Antibody substitutions against a 4Fe-4S Wbl-type domain-containing protein

A binder at this site faced a problem of mixed chemistry: covering nonpolar proline, alanine, methionine and valine side chains while accommodating the charged glutamates and arginines beside them. The target was a 4Fe-4S Wbl-type domain-containing protein from Actinomycetes, and the binder was an antibody Fv. Every structure and binding outcome here came from computation, not experiment.

Target sequence: MRAPAKNPCGTCPYRTDVPAGVWHPEEYAKLPPFDRDTASQPPGLFLCHQQDQRVCAGWAGCHDMEESLGVRVAALTGVAEDVIEAVLDYVSPVPLFASGEEAARHGMSGVEEPPDPARKAIDNLTRKRQARLQREQDSDSTH

Starting antibody: VH: QVQLQQSRAELARPGASVKMSCKASGYTSTNNLIQWVKQRPGQALEWIGYIDLDDGETKNNQKFKDKATLTADKSSSTAYMQLSSLTSDDSAVYYCARKYRGRAYWGQGTTLTVSS VL: DIVLTQSPAILSVTPGDSVSLSCRASQSVDLYFHWYQQRSHESPRLLITYVWYAPSGIPSRFSGNGSGTDFTLNINSVETEDFGMYFCQQSLNGISTFGGGTKLEIK

Predicted complex (target, then binder):
Amino acid sequence: MRAPAKNPCGTCPYRTDVPAGVWHPEEYAKLPPFDRDTASQPPGLFLCHQQDQRVCAGWAGCHDMEESLGVRVAALTGVAEDVIEAVLDYVSPVPLFASGEEAARHGMSGVEEPPDPARKAIDNLTRKRQARLQREQDSDSTH
Amino acid sequence: QVQLQQSRAELARPGASVKMSCKASGYTSTNNLIQWVKQRPGQALEWIGYIDLDDGETKNNQKFKDKATLTADKSSSTAYMQLSSLTSDDSAVYYCARKYRGRAYWGQGTTLTVSS
Amino acid sequence: DIVLTQSPAILSVTPGDSVSLSCRASQSVDLYFHWYQQRSHESPRLLITYVWYAPSGIPSRFSGNGSGTDFTLNINSVETEDFGMYFCQQSLNGISTFGGGTKLEIK
């Protein structure tokens, strides 16, 4: 488990400057539950879509992490203390939406007809996934 | 344009099996879940399950676990549903459907009539 | 199993009336909640997805709201083509169920 990056990633749905519609609707639907009171939140950390096992900086910056059920569970299940402290102390250097609901409404507004910057991001992510899957298939066949 | 073309109406006897198809066309996608839905005349929609056309992964309504078997042919973008041990309760219209980026696409339906 | 209960079962209205259709889930479905319209002898049509998002081509008189367990479909100024069946659907965790339906009929 890796601490949040200094900046939220370039496609982070929590950033106010990220184009709408980059992610599928079902991914945006995961954001509002983290706005709830602690006991009603999902019990996990929200991870970055682009960096493996890294806590999402936008998520950490959008919420009061001392009230995060996911952070409390992570502390009890062996996540390193320096990662937990980094999440608790995280402050975003860029503007974020006020809540996961606002972020989700913004993201959802572009899902059918993504604006040009979002279409470029979608195309790039699709090419990277296809290239990765092809390498995994070739690697498996050589084993 | 995304389209779902379903196979023709089926007539079957009790105890038989039928296999119907849903061919997807007009798209490329990394998330290709094909949903199957049952509707008896004048009744509500019932979710049967889905199949992922890319890797064949399925999820089924427990009610239909022993009734419906979902399969796929990735090369032809076709989903299949086999209904076994047919009874008159299986007489219905069966739809396939797909969601893509906030839109939904439905097949025209395949009518199954089970009569002795 | 998550049960969806739609009410009323039948709603008789005059064109131009504004109406609300209700769907209640037996447990929270978060935002994984959708509304479908089905006119006689037609395939279902998605009206609202993820509680409030209306796909393009859906008339602006349709709107959705709610959260968790209580969801509403609103039709502002019903038109003659709106008569038919309305179904709610939940899709939490990839397992789906439909409500029993509300029939919207002319008074």

Numbering is sequential along each chain, with no antibody scheme applied. Residues marked VH or VL are the antibody's, and all others are the target's.

1. The first mutant combined VL p.Leu31Asn + p.Tyr50Asp + p.Ala54Met. VL Leu31 had packed against Ala29 and Pro32, VL Tyr50 had covered Pro25, Glu26 and Ala29, and VL Ala54 had grazed Glu112. Relative to the starting design, the set was predicted to strongly disfavor complex formation. No reliable pose emerged. Polar replacements probably suited this largely nonpolar helical face poorly, especially an aspartate near Glu26.

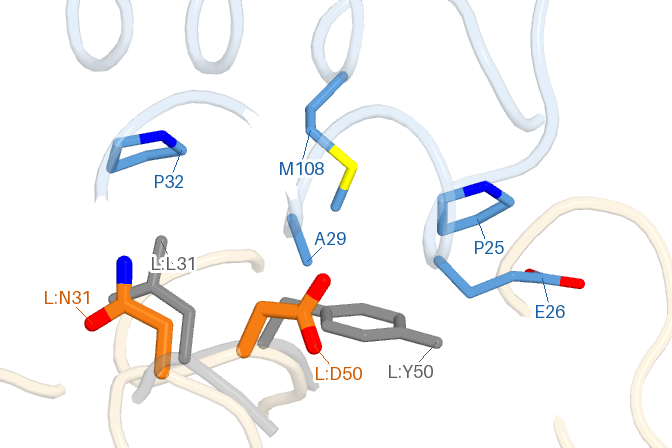
VL p.Tyr50Asp + p.Leu31Asn are overlaid on the earlier pose near Pro25, Glu26, Ala29 and Pro32, with old side chains gray, new ones orange and target residues blue. Each close-up shows one of several predicted models, with close polar atoms joined by dashes; only those that persist from model to model count as bonds in the text.

2. Next came VH p.Arg103His + VL p.Asp30Tyr + VL p.Trp52Tyr. VH Arg103 had formed salt bridges with Glu112 and Glu113, VL Asp30 had paired with Arg36, and VL Trp52 had rested on Arg105 and Met108. The modelled interaction weakened greatly, and the antibody could not be placed with confidence. Histidine is mostly neutral and tyrosine uncharged, so lost charge pairing on both chains was a plausible cause.

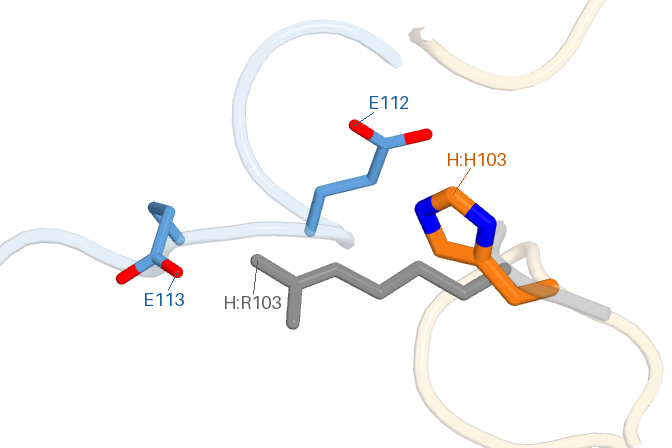
VH p.Arg103His is shown with Glu112 and Glu113.

3. This mutant carried VH p.Gly102Leu + VL p.Tyr32Phe + VL p.Trp52Phe. VH Gly102 had brushed Pro25. VL Tyr32 had packed on Glu26 and Ala29 and hydrogen-bonded to the Glu26 backbone, while VL Trp52 had contacted Arg105 and Met108. The predicted outcome against the starting design was a large loss, with no dependable pose. The phenylalanines removed a hydroxyl and shrank a ring system, either of which might have mattered.

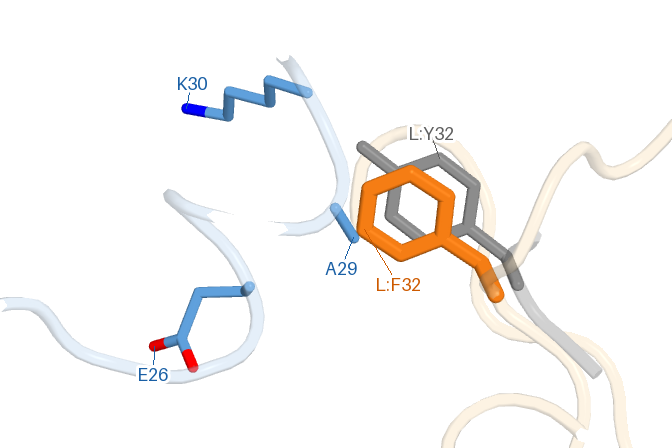
VL p.Tyr32Phe appears beside Glu26, Ala29 and Lys30.

4. VL p.Leu31Phe + p.Ala54Met + p.Ser56Asp altered the leucine on Ala29 and Pro32, the alanine bordering Glu112, and a serine that hydrogen-bonded to Glu112, partly through its own backbone. Compared with the best design so far, the set seemed in the model to heavily disfavor binding. Its placement was uncertain. Aspartate may have repelled Glu112, or the two larger side chains may have crowded the interface.

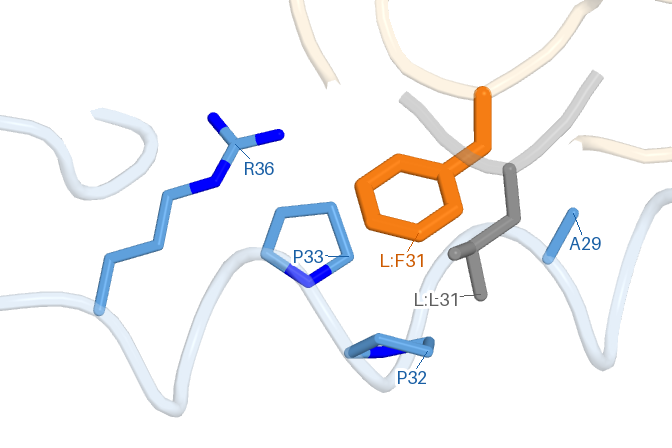
VL p.Leu31Phe is drawn with Ala29, Pro32, Pro33 and Arg36.

5. The substitutions were VH p.Arg101Lys + VL p.Asp30Gln + VL p.Tyr53Asn. VH Arg101 had hydrogen-bonded to the backbones of Gly21 and Val111, and VL Asp30 had paired with Arg36. VL Tyr53 had packed on Met108, Val111 and Glu112, also hydrogen-bonding to the last. Together they sharply weakened the computed interaction, leaving no trustworthy pose. Lysine keeps arginine's charge but lacks its branched array of hydrogen-bond donors, a possible cost alongside the missing acid and ring.

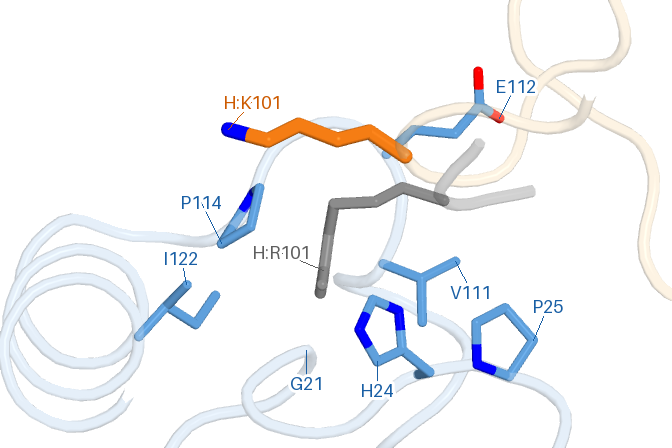
VH p.Arg101Lys is superimposed on the earlier pose near Gly21, Val111 and Pro114.

6. VL p.Tyr32Trp + p.Tyr50Met + p.Tyr53His replaced three tyrosines. The first two had shared Glu26 and Ala29, and the third had spanned Met108, Val111 and Glu112. The expected result for binding was a steep loss, and the model settled on no convincing arrangement. All three replacements can pack, which suggested that tyrosine's particular shape or hydroxyl mattered at one or more positions.

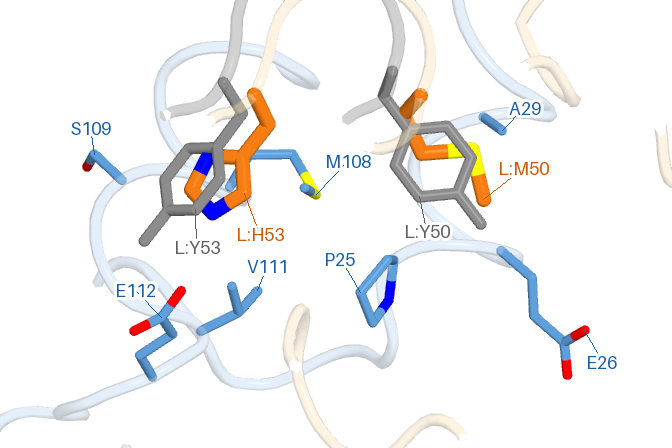
VL p.Tyr50Met + p.Tyr53His are shown among Pro25, Glu26, Met108 and Glu112.

7. In VH p.Arg101Gly + VL p.Trp52Arg + VL p.Tyr53Phe, the outgoing arginine had bonded to the Gly21 and Val111 backbones, and the two aromatics had shared Met108. Relative to the starting design, complex formation was predicted to be much less favorable. Contacts could not be assigned reliably. Glycine removed a whole side chain, the new arginine may have repelled Arg105, and phenylalanine had no hydroxyl to offer Glu112.

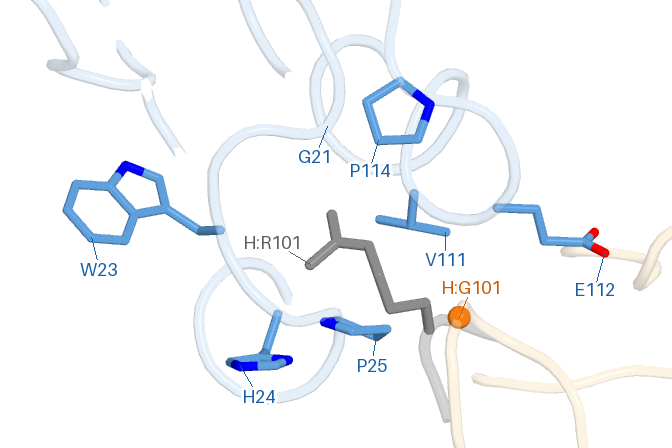
VH p.Arg101Gly is laid onto the earlier pose beside Gly21, Trp23 and Val111.

8. The next mutant was VH p.Asn31Tyr + VH p.Leu33Asp + VL p.Ser56Tyr. Neither VH residue had touched the target consistently, whereas VL Ser56 had hydrogen-bonded to Glu112. The set strengthened the predicted interaction and was carried forward as the best design so far. VL Tyr56 kept the backbone hydrogen bond, gave up the side-chain one, and packed against Glu112 and Glu113. That packing may have helped, but indirect effects from the VH substitutions, which still made no steady contact, could not be excluded.

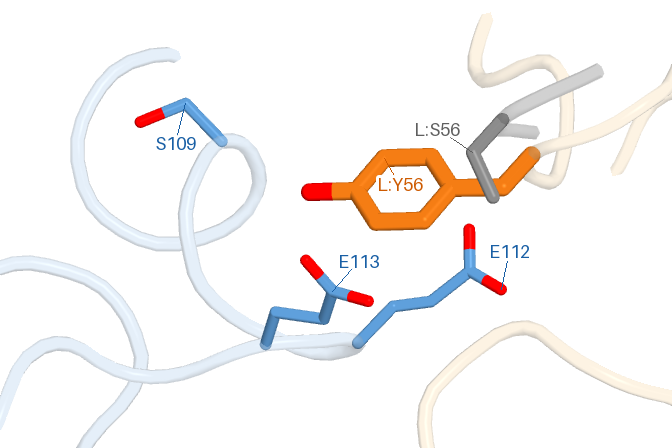
VL p.Ser56Tyr is drawn alongside Ser109, Glu112 and Glu113.

9. Mutant 8 then received VH p.Gly102Leu + VL p.Tyr56Ser + VL p.Ser91Asn. VH Gly102 had skimmed Pro25 and Glu112, VL Tyr56 had lain against Glu112 and Glu113, and VL Ser91 had made no lasting contact. Against mutant 8, the computed binding outcome was a major loss, without a credible pose. The earlier contacts did not explain a drop this large.

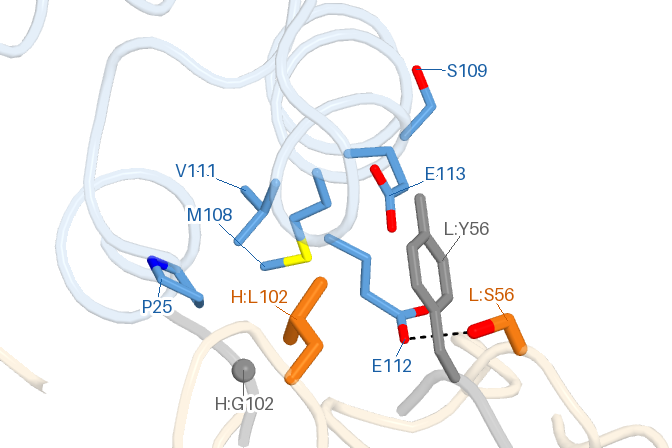
VH p.Gly102Leu + VL p.Tyr56Ser are shown with Pro25, Met108, Val111 and Glu112.

10. VH p.Tyr31Asn + VH p.Arg103Asn + VL p.Tyr56Ser restored two starting residues and replaced an arginine salt-bridged to Glu112. VH Tyr31 had lacked steady contacts, and VL Tyr56 had packed on Glu112 and Glu113. Relative to the best design so far, the set was predicted to disfavor complex formation. VH Asn31 grazed His24, while VH Asn103 and VL Ser56 hydrogen-bonded to Glu112. Elsewhere, the bonds from VH Arg101 to Gly21 and from VL Tyr32 to Glu26 disappeared. A neutral amide was probably a weaker partner for Glu112, though the reversions could also have contributed.

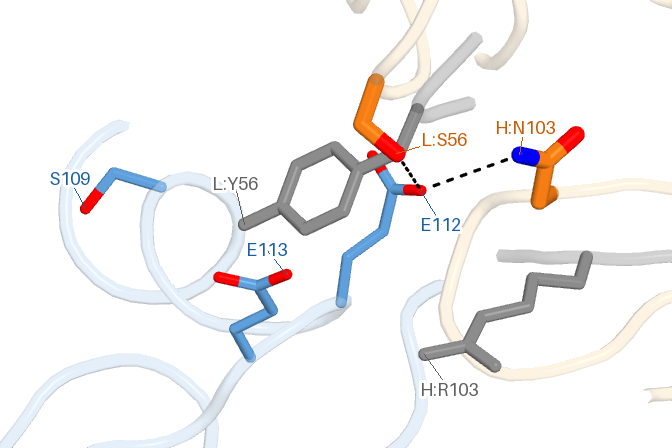
VL p.Tyr56Ser + VH p.Arg103Asn appear near Glu112 and Glu113.

11. This mutant combined VH p.Gly102Leu + VL p.Tyr32Leu + VL p.Tyr56Ser. The glycine had lightly touched Pro25 and Glu112, VL Tyr32 had engaged Glu26 and Ala29, and VL Tyr56 had covered Glu112 and Glu113. The modelled interaction became far weaker than mutant 8's, and the pose was unresolved. Leucine at VL 32 offered neither ring nor hydroxyl, a plausible liability beside Glu26.

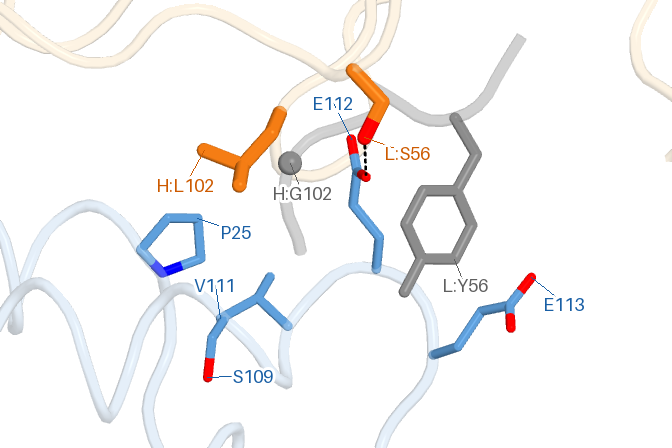
VH p.Gly102Leu + VL p.Tyr56Ser are pictured with Pro25, Val111, Glu112 and Glu113.

12. Next were VH p.Asp52Glu + VL p.Tyr50Glu + VL p.Tyr53Phe. VH Asp52 had only just reached Arg129. VL Tyr50 had covered Pro25, Glu26, Ala29 and Met108, and VL Tyr53 had packed nearby and hydrogen-bonded to Glu112. The predicted outcome against the best design so far was a severe loss, with no firm placement. As in mutant 1, an acid at VL 50 probably clashed with its nonpolar and acidic surroundings, and the missing VL 53 hydroxyl may have added to the cost.

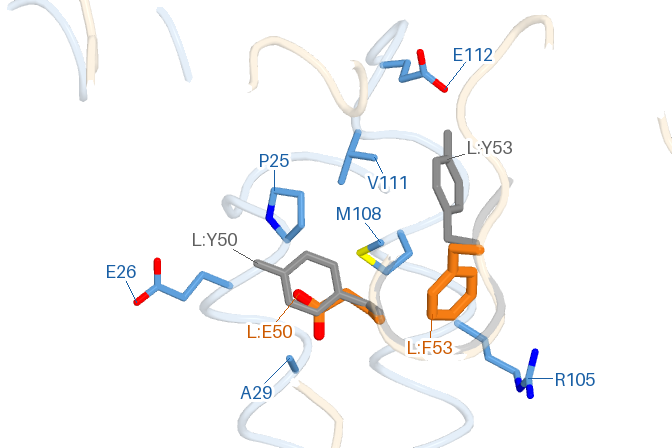
VL p.Tyr53Phe + p.Tyr50Glu are overlaid on the earlier pose near Pro25, Glu26, Met108 and Glu112.

13. VH p.Asp52Trp + VH p.Arg101Phe + VL p.Tyr53Ser changed the aspartate bordering Arg129, the arginine bonded to the Gly21, Trp23 and Val111 backbones, and the tyrosine on Met108, Val111 and Glu112. Compared with mutant 8, the set seemed in the model to strongly disfavor binding, and its geometry remained undefined. Phenylalanine's ring cannot donate those hydrogen bonds, and serine was probably too short to stand in for tyrosine.

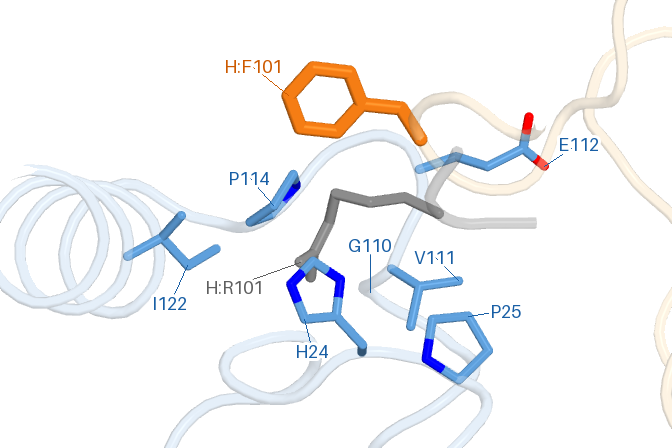
VH p.Arg101Phe is superimposed on the earlier pose among Pro25, Val111 and Pro114.

14. This mutant carried VH p.Lys99Asp + VH p.Gly102Leu + VL p.Tyr56Ser. VH Lys99 had made no steady contact, VH Gly102 had brushed Pro25 and Glu112, and VL Tyr56 had packed on Glu112 and Glu113. The set greatly strengthened the predicted interaction relative to mutant 8 and was kept. VH Leu102 packed against Pro25, Met108 and Val111, and VL Ser56 regained its side-chain bond to Glu112. VH Tyr31 now reached Pro25 and VH Arg101 reached Pro114, although the latter's bond to Gly21 was lost, as was packing of VL Leu31 on Ala29 and VL Tyr53 on Val111. Filling a nonpolar patch plausibly helped, yet mutants 9 and 11 had the same leucine and serine. VH Asp99, with no steady contact, may have helped shape CDR-H3, or the VL 91 and VL 32 substitutions may have masked a benefit in those mutants.

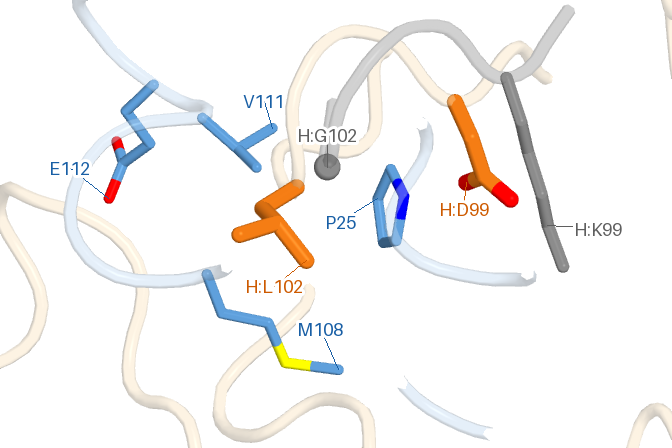
VH p.Gly102Leu + p.Lys99Asp are shown with Pro25, Met108, Val111 and Glu112.

Mutant 14 was the best design overall, predicted to bind far better than the start, with moderate confidence in its interface. It retained VH p.Asn31Tyr + p.Leu33Asp + p.Lys99Asp + p.Gly102Leu, and its VL had returned to the starting sequence.

Final antibody: VH: QVQLQQSRAELARPGASVKMSCKASGYTSTYNDIQWVKQRPGQALEWIGYIDLDDGETKNNQKFKDKATLTADKSSSTAYMQLSSLTSDDSAVYYCARDYRLRAYWGQGTTLTVSS VL: DIVLTQSPAILSVTPGDSVSLSCRASQSVDLYFHWYQQRSHESPRLLITYVWYAPSGIPSRFSGNGSGTDFTLNINSVETEDFGMYFCQQSLNGISTFGGGTKLEIK

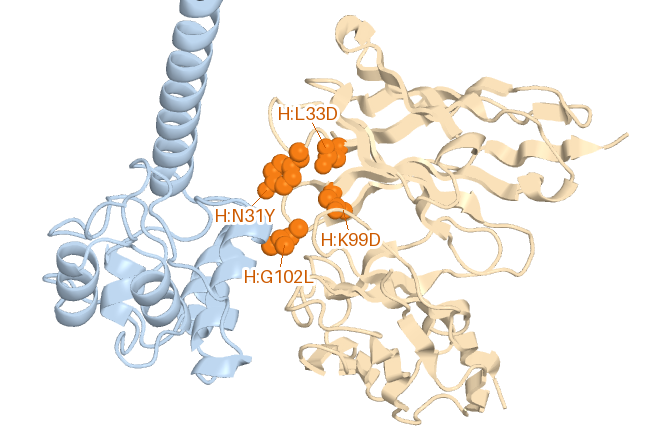
The whole final complex shows the target in pale blue, the antibody in pale orange and side chains that differ from the start as orange spheres.

For this target, the predictions favored aromatic cover over the helices: VL Tyr32 and VL Tyr50 around Glu26 and Ala29, and VL Trp52 and VL Tyr53 on Met108. Further packing came from VL Leu31 on Pro32 and Pro33, VH Tyr31 on His24 and Pro25, and VH Arg101 along Val111, Glu112 and Pro114. Nonpolar VH Leu102 bridged Pro25, Met108 and Val111, but was favored only in the mutant that also had VH Asp99. Charged residues were met by an acid at VL 30 for Arg36, and by VH Arg103 and the hydroxyls of VL Tyr53 and VL Ser56 for Glu112. The predictions argued against acids at VL 50, neutralizing the salt bridges, and replacing VH Arg101 or the VL contact aromatics even with similar residues. Because every mutant combined substitutions, these preferences remain inferences about individual positions.